A binder for this site faced a familiar chemical problem: covering a patch of aromatic and aliphatic side chains, spread over neighboring helices, while accommodating the charged groups around its rim. The target was a bacterial protein containing an extradiol ring-cleavage dioxygenase LigAB LigA subunit domain, and the binder was a helical minibinder of 91 residues. Every structure here was predicted, and every verdict on binding was computed from those structures rather than measured.

Target sequence: MNINKAIDKAYEKTTFKEIADAPVDALQGVNEKDAELLKQAFNIKTVRDLANLKYAKWARAIVTLADTEE

Starting binder: SRPEAGEALGERLATRFGVTDPRTRAAFRTMFRMLAGFAAAHPGESNEQVFDPDSPRYQRFFRELFPAVARALGLDPTDERKMRLMWNTMN

A model of the two together, with the target as the first chain:
């Protein structure tokens, strides 16, 4: 997920620096339940924290392995 | 607990990616549970420190992670080529 593509409309006029420090559920597609799981699992609270974690690559690795099963 | 939160997160990510295959969904749960458990074992460290690809500690953890994920997917847990593929993709 590209953070710039997922900016919530409510944060539309916020600077990118302020967006990085916003709670992770400010991102479109991340609800409060997702935010709580991210916090509990990996201590992720802000957009900056999420951007530094490579969880998308982790998900891609699973799918890539699954696709080798032909 | 943190491993349980990781497992729940893996399940939600699988759903978000449209994964319907039971083995692939199990792999999501297993991987994220184990990753969250590894982070929980090192509470004074940042995620960058914990998941550093150059860290021998993280490399040793990966040698446990790959077999667990491979087994969930029904793959050979000793397949060195697939182990390297997973490592390179996730890191």
């Amino acid at each position: 997920m590209n953070i710039n593509k997922a900016i919530d409309k409510a944060y539309e006029k916020t600077t990118f620096k302020e967006i990085a420090d916003a709670p992770v559920d400010a991102l479109q597609g991340v609800n409060e339940k997702d935010a709580e799981l991210l916090k509990q699992a990996f201590n992720i609270k802000t957009v900056r924290d999420l951007a530094n974690l490579k969880y998308a690559k982790w998900a891609r690795a699973i799918v890539t392995l699954a696709d080798t099963e032909e | 607990s943190r491993p349980e939160a990781g497992e729940a997160l893996g399940e939600r990510l699988a759903t978000r990616f449209g994964v319907t295959d039971p083995r692939t969904r199990a792999a999501f749960r297993t991987m994220f549970r184990m990753l969250a458990g590894f982070a929980a074992a090192h509470p004074g460290e940042s995620n960058e420190q914990v998941f550093d690809p150059d860290s021998p500690r993280y490399q040793r953890f990966f040698r446990e992670l790959f077999p667990a994920v491979a087994r969930a997917l029904g793959l050979d847990p000793t397949d060195e080529r697939k182990m390297r593929l997973m490592w390179n993709t996730m890191n």

Each variant carried swaps in the binder and was compared with its parent, the best design up to that point.

L35D/A36L altered the binder's second helix, where Leu35 lay against the target's Phe42 and Trp58, and Ala36 against its Ala41 and Phe42. Against the parent, the variant likely lost heavily on binding. No reliable complex emerged. Burying a carboxylate among aromatic rings is costly, and leucine may have crowded the space that held alanine, so either swap could have been responsible.

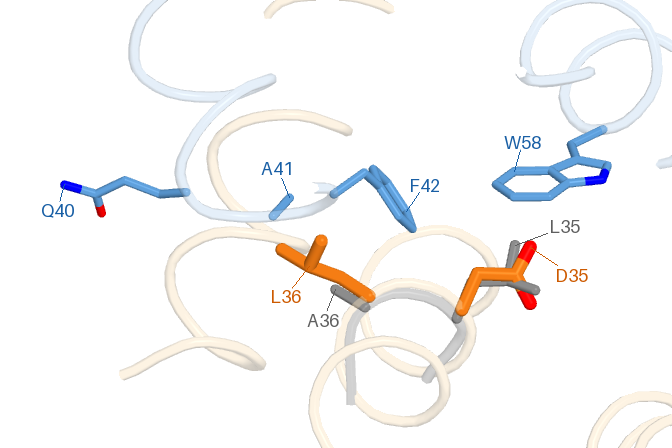
L35D/A36L laid onto the parent's pose near target Ala41, Phe42 and Trp58, with old side chains gray, new ones orange and target residues blue. Throughout, dashed lines are the polar contacts of just the one model drawn; some don't hold up in repeat predictions, and the text doesn't count them.

F28L/A36Y changed the same alanine along with binder Phe28, which covered the target's Ala59, Ile62 and Val63. With these swaps, the target was predicted to find a far looser partner. Again the binder could not be placed with confidence. Both variants had enlarged Ala36, suggesting little room there, although neither isolated it.

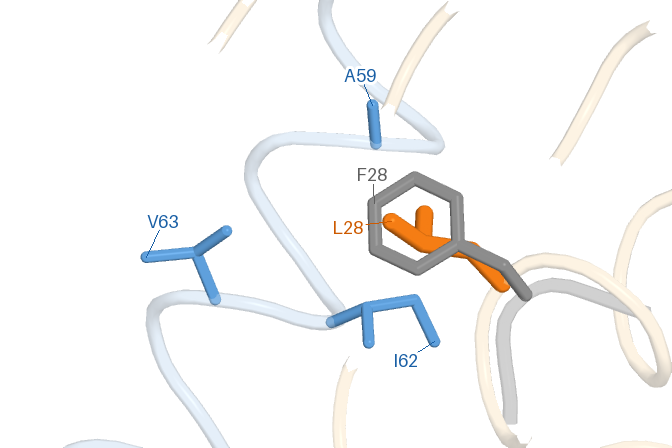
F28L with target Ala59, Ile62 and Val63.

T24V/L75H replaced binder Thr24, which only grazed target Ile62 and Ala66, and the loop residue Leu75, which touched target Leu65 and Glu69. The variant's affinity probably rose above the parent's, and it became the new parent. Val24 settled against Ala66, while His75 met Glu70. Trading a hydroxyl for a methyl may have suited the nonpolar surface, and histidine the acidic rim.

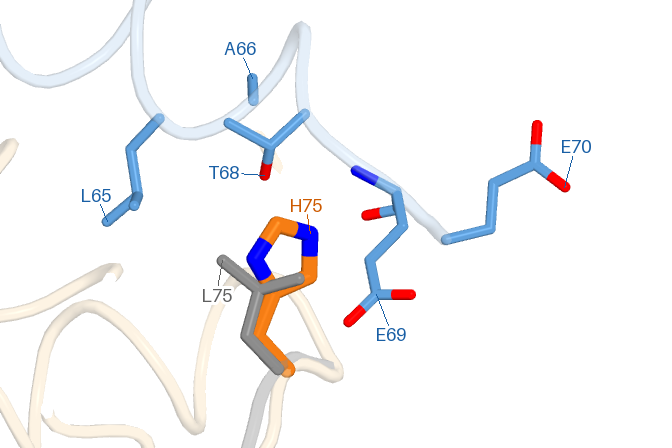
L75H with target Leu65, Glu69 and Glu70.

L9V/F51A shortened binder Leu9, which reached target Leu37, Leu38 and Phe42, and Phe51, which met target Phe42, Leu53 and Trp58. The pair was predicted to weaken the interaction. Val9 no longer reached Phe42, and Ala51 gave up the ring's contacts, making only a backbone hydrogen bond to target Lys54. Thinner coverage of the aromatic patch was the likely cost.

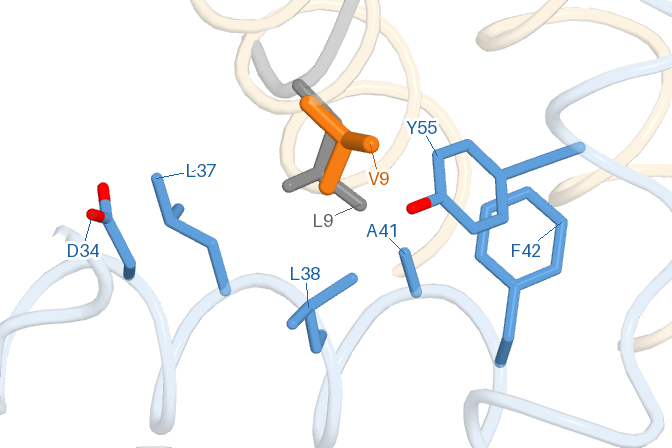
L9V with target Leu37, Leu38 and Phe42.

In R16Y/D79N, the binder's original Arg16 had hydrogen-bonded to the backbone of target Gly29 and formed a salt bridge with Asp34, while binder Asp79 had no lasting contact. I called this one about neutral for predicted binding, and the parent stayed. Neither new residue engaged the target. Arg16's polar bonds apparently added little net benefit, perhaps because water competes well at an exposed edge.

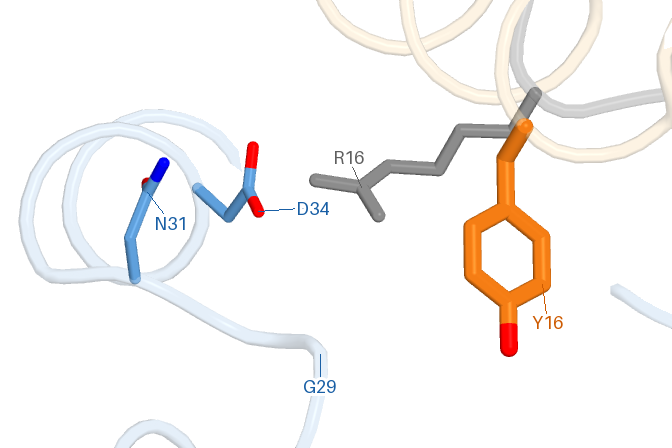
R16Y with target Gly29, Asn31 and Asp34.

P53H/F66M replaced binder Pro53, which brushed target Lys54, and Phe66, which rested on target Leu65. Modeling suggested that the binder lost affinity. Neither replacement held a steady contact. Flexible methionine may have covered Leu65 less well than a ring, though removing proline could also have loosened its loop.

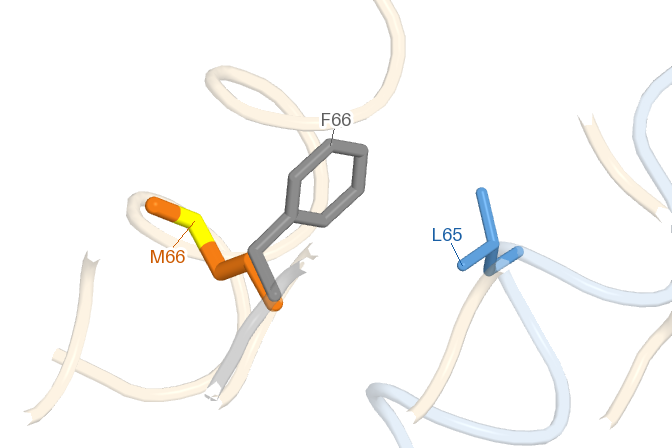
F66M with target Leu65.

F28L/A39L revisited the binder's ring over target Ala59, Ile62 and Val63, and enlarged binder Ala39, which scarcely reached target Ala41 and Phe42. The variant likely lost to the parent on binding. Leu28 kept Ala59 and Ile62 but not Val63, and Leu39 gained Phe42. The contacts did not settle which swap hurt, but this milder loss pointed toward A36Y in the earlier collapse.

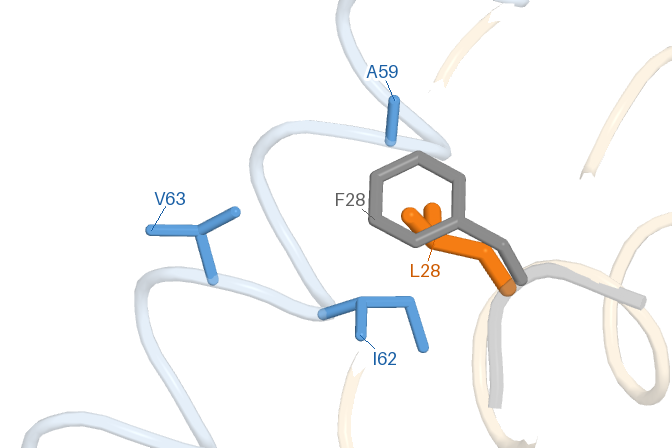
F28L with target Ala59, Ile62 and Val63.

F17R/F32L exchanged binder Phe17, beside target Ala59, and Phe32, against target Tyr55, Trp58 and Ile62. The target was expected to find this binder a tighter partner, and both swaps were carried forward. Arg17 still touched Ala59, while Leu32 sat against Phe42 and Trp58. Leucine may have fitted between those rings more comfortably, and arginine could offer a nonpolar stem while leaving its charge in water.

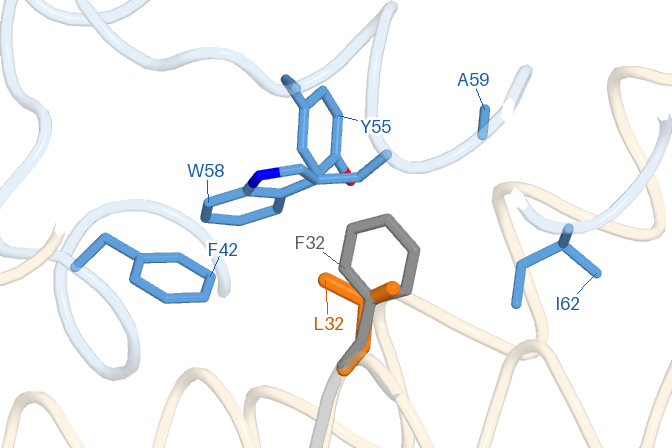
F32L with target Phe42, Tyr55, Trp58 and Ile62.

G6A/R17F added a methyl to binder Gly6, at the fringe of target Ala41, and restored phenylalanine in place of Arg17, next to target Ala59. Affinity probably sank below the parent's. Both positions kept essentially the same contacts, though binder Ala5 lost Ala41. The result was consistent with a preference for arginine, but the added methyl could equally have nudged the first helix.

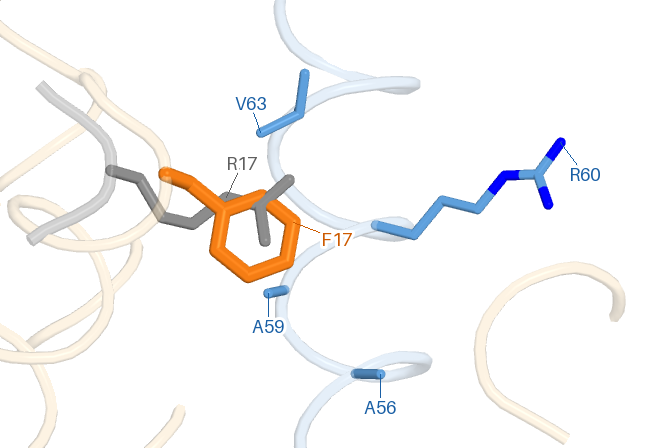
R17F with target Ala56, Ala59, Arg60 and Val63.

A27W/F51A enlarged binder Ala27, which touched target Ile62, and removed the Phe51 ring from target Phe42, Leu53 and Trp58. In the prediction, this severely weakened the interaction. The model found no trustworthy arrangement. Since a complex had survived F51A before, a tryptophan clash plausibly compounded the loss of the ring.

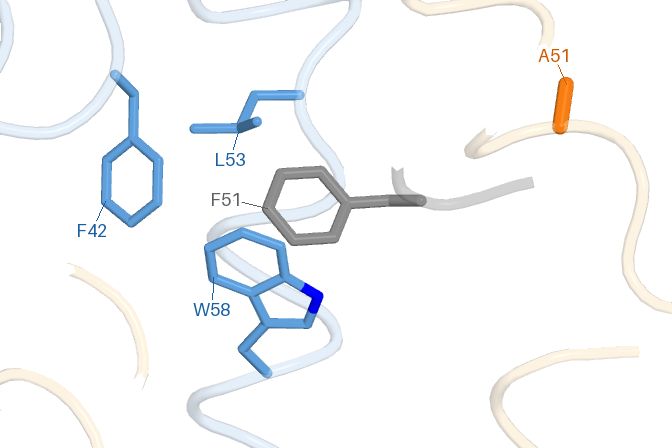
F51A laid onto the parent's pose near target Phe42, Leu53 and Trp58.

R16A/F28A trimmed binder Arg16, bonded to the backbone of target Gly29, and Phe28, spanning target Ala59, Ile62 and Val63. I rated the pair roughly neutral for computed binding and it was not carried forward. Ala16 made no steady contact, and Ala28 kept only Ile62. A new salt bridge from binder Arg23 to target Glu70 may have compensated, but Phe28 appeared less essential than its contacts implied.

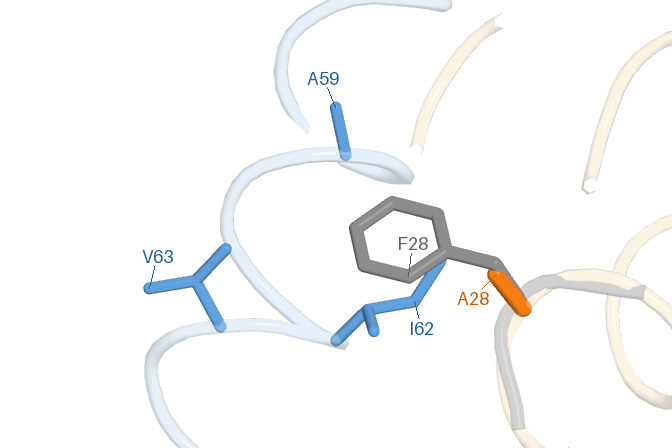
F28A with target Ala59, Ile62 and Val63.

L13M/R16L changed binder Leu13, against target Tyr55 and Ala59, and again removed Arg16 from target Gly29. Modeling suggested that the binder gained affinity, and this variant became the parent. Met13 kept the same partners, and Leu16 only skimmed Gly29. Farther away, binder Lys82 gained a hydrogen bond to target Thr68, and binder Asn91 a backbone bond to target Lys54. A subtle reseating may have helped, though neither swap could be credited alone.

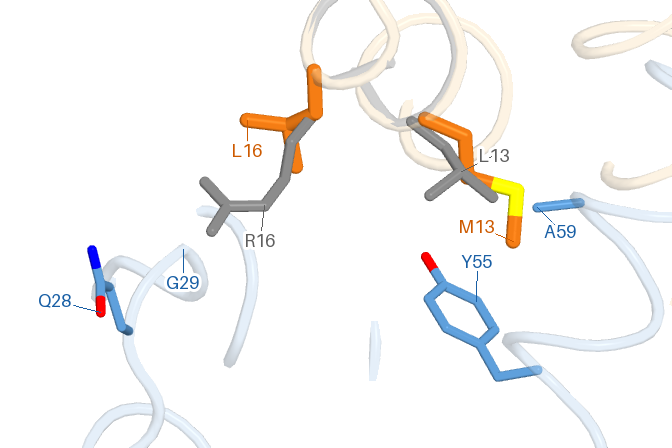
L13M/R16L with target Gln28, Gly29, Tyr55 and Ala59.

F28N/K82A replaced binder Phe28, over target Ala59, Ile62 and Val63, and Lys82, which lay along target Leu65, hydrogen-bonded to Thr68 and the Glu69 backbone, and paired with Glu70. The variant likely lost to the parent by a wide margin. Asn28 hardly reached Ile62, and Ala82 hardly reached Leu65. Because alanine had been tolerated at position 28, lost bulk seemed a weaker explanation than an amide on a nonpolar surface, the missing lysine bonds, or both.

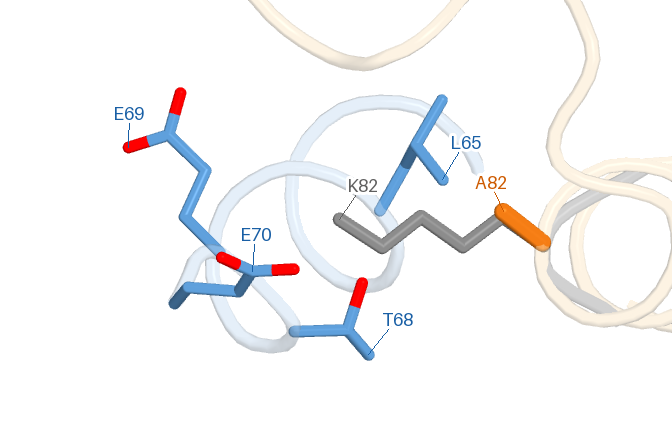
K82A with target Leu65, Thr68, Glu69 and Glu70.

F66I/G74L altered binder Phe66, on target Leu65, and the loop residue Gly74, just within reach of target Glu70. The target was predicted to find this a looser partner. Neither new side chain made lasting contact, and Lys82 lost its bond to Thr68. Isoleucine apparently fell short of Leu65, and replacing glycine may have strained the loop.

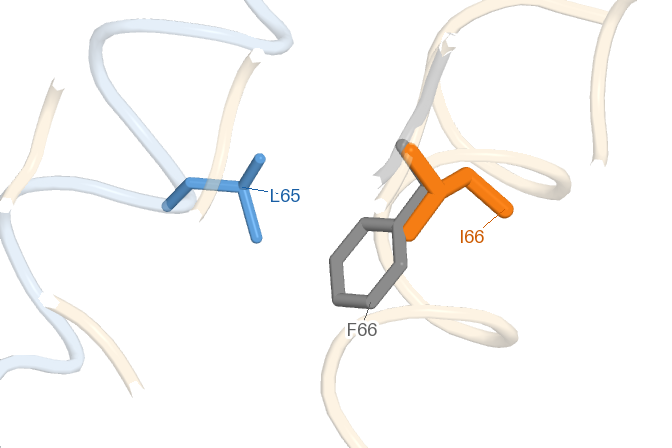
F66I with target Leu65.

R2K/F66V changed the same ring on target Leu65 and binder Arg2, which hydrogen-bonded to the backbones of target Gln40 and Ala41. Affinity probably fell below the parent's. Lys2 stayed against both residues without the hydrogen bonds, and Val66 missed Leu65. Arginine's broad guanidinium may have bridged the backbone carbonyls better than lysine's amine.

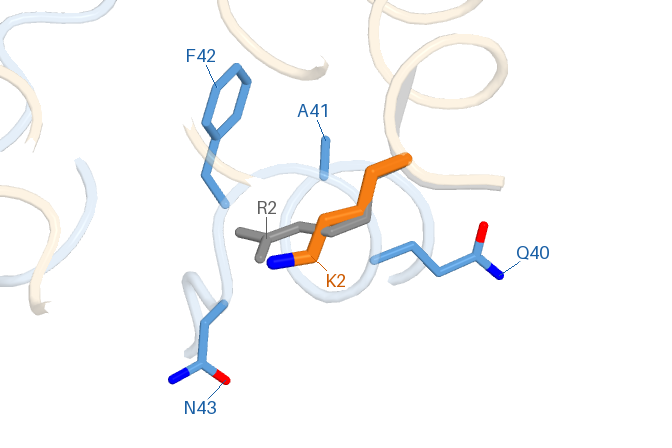
R2K with target Gln40, Ala41, Phe42 and Asn43.

N47L/D76I replaced binder Asn47, which hydrogen-bonded to the backbone of target Phe42 and touched Leu53, and Asp76, whose backbone bonded to target Glu70. The pair was predicted to weaken the interaction. Leu47 touched Phe42, Ile44 and Leu53, while Ile76 made no steady contact. The extra nonpolar contact seemingly did not repay the lost hydrogen bonds.

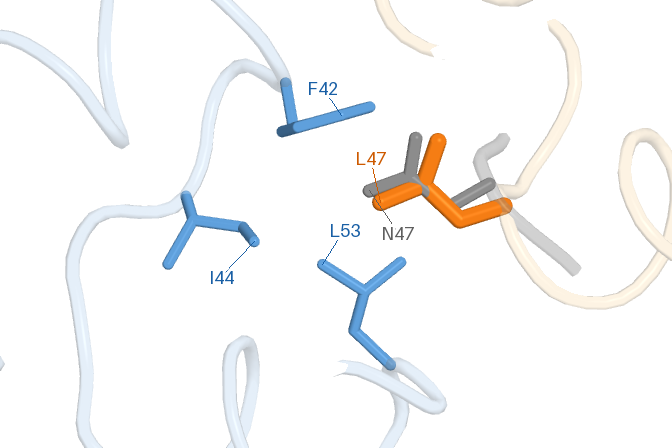
N47L with target Phe42, Ile44 and Leu53.

The best design overall carried L13M/R16L/F17R/T24V/F32L/L75H. It was predicted to bind far better than the starting binder, with a confidently modeled interface.

Final binder: SRPEAGEALGERMATLRGVTDPRVRAAFRTMLRMLAGFAAAHPGESNEQVFDPDSPRYQRFFRELFPAVARALGHDPTDERKMRLMWNTMN

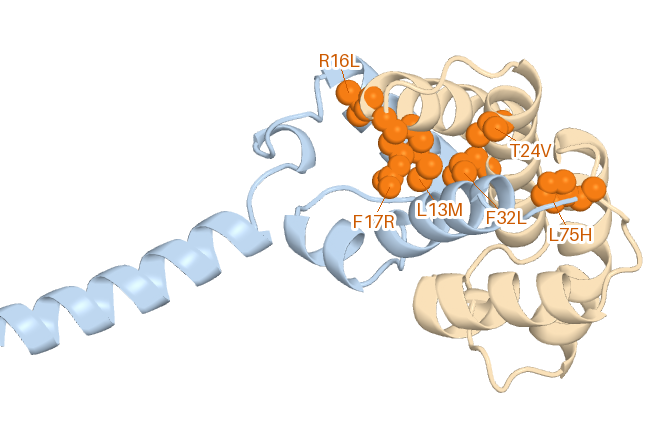
The final complex, with the target pale blue, the binder pale orange and side chains that differ from the start as orange spheres.

Although swaps always came in pairs, the predictions favored a consistent pattern. The target's Phe42 and Trp58 wanted close nonpolar cover, supplied by binder Leu9, Leu32, Leu35 and Phe51. Target Leu65 seemed to need the reach of binder Phe66, since methionine, isoleucine and valine all lost that contact in variants predicted to be weaker. The improvements brought in binder Met13 against target Tyr55, Arg17 by Ala59, Val24 against Ala66 and His75 by Glu70.

At the rim, the predictions favored keeping binder Arg2 and Asn47 for their bonds to the target's backbone, and Lys82 for target Thr68, Glu69 and Glu70. The binder's Arg16 was dispensable, and its position 28 tolerated alanine in one pairing. They argued against bulk at binder Ala27 and Ala36, charge at Leu35, a polar group at Phe28 and removal of the Phe51 ring.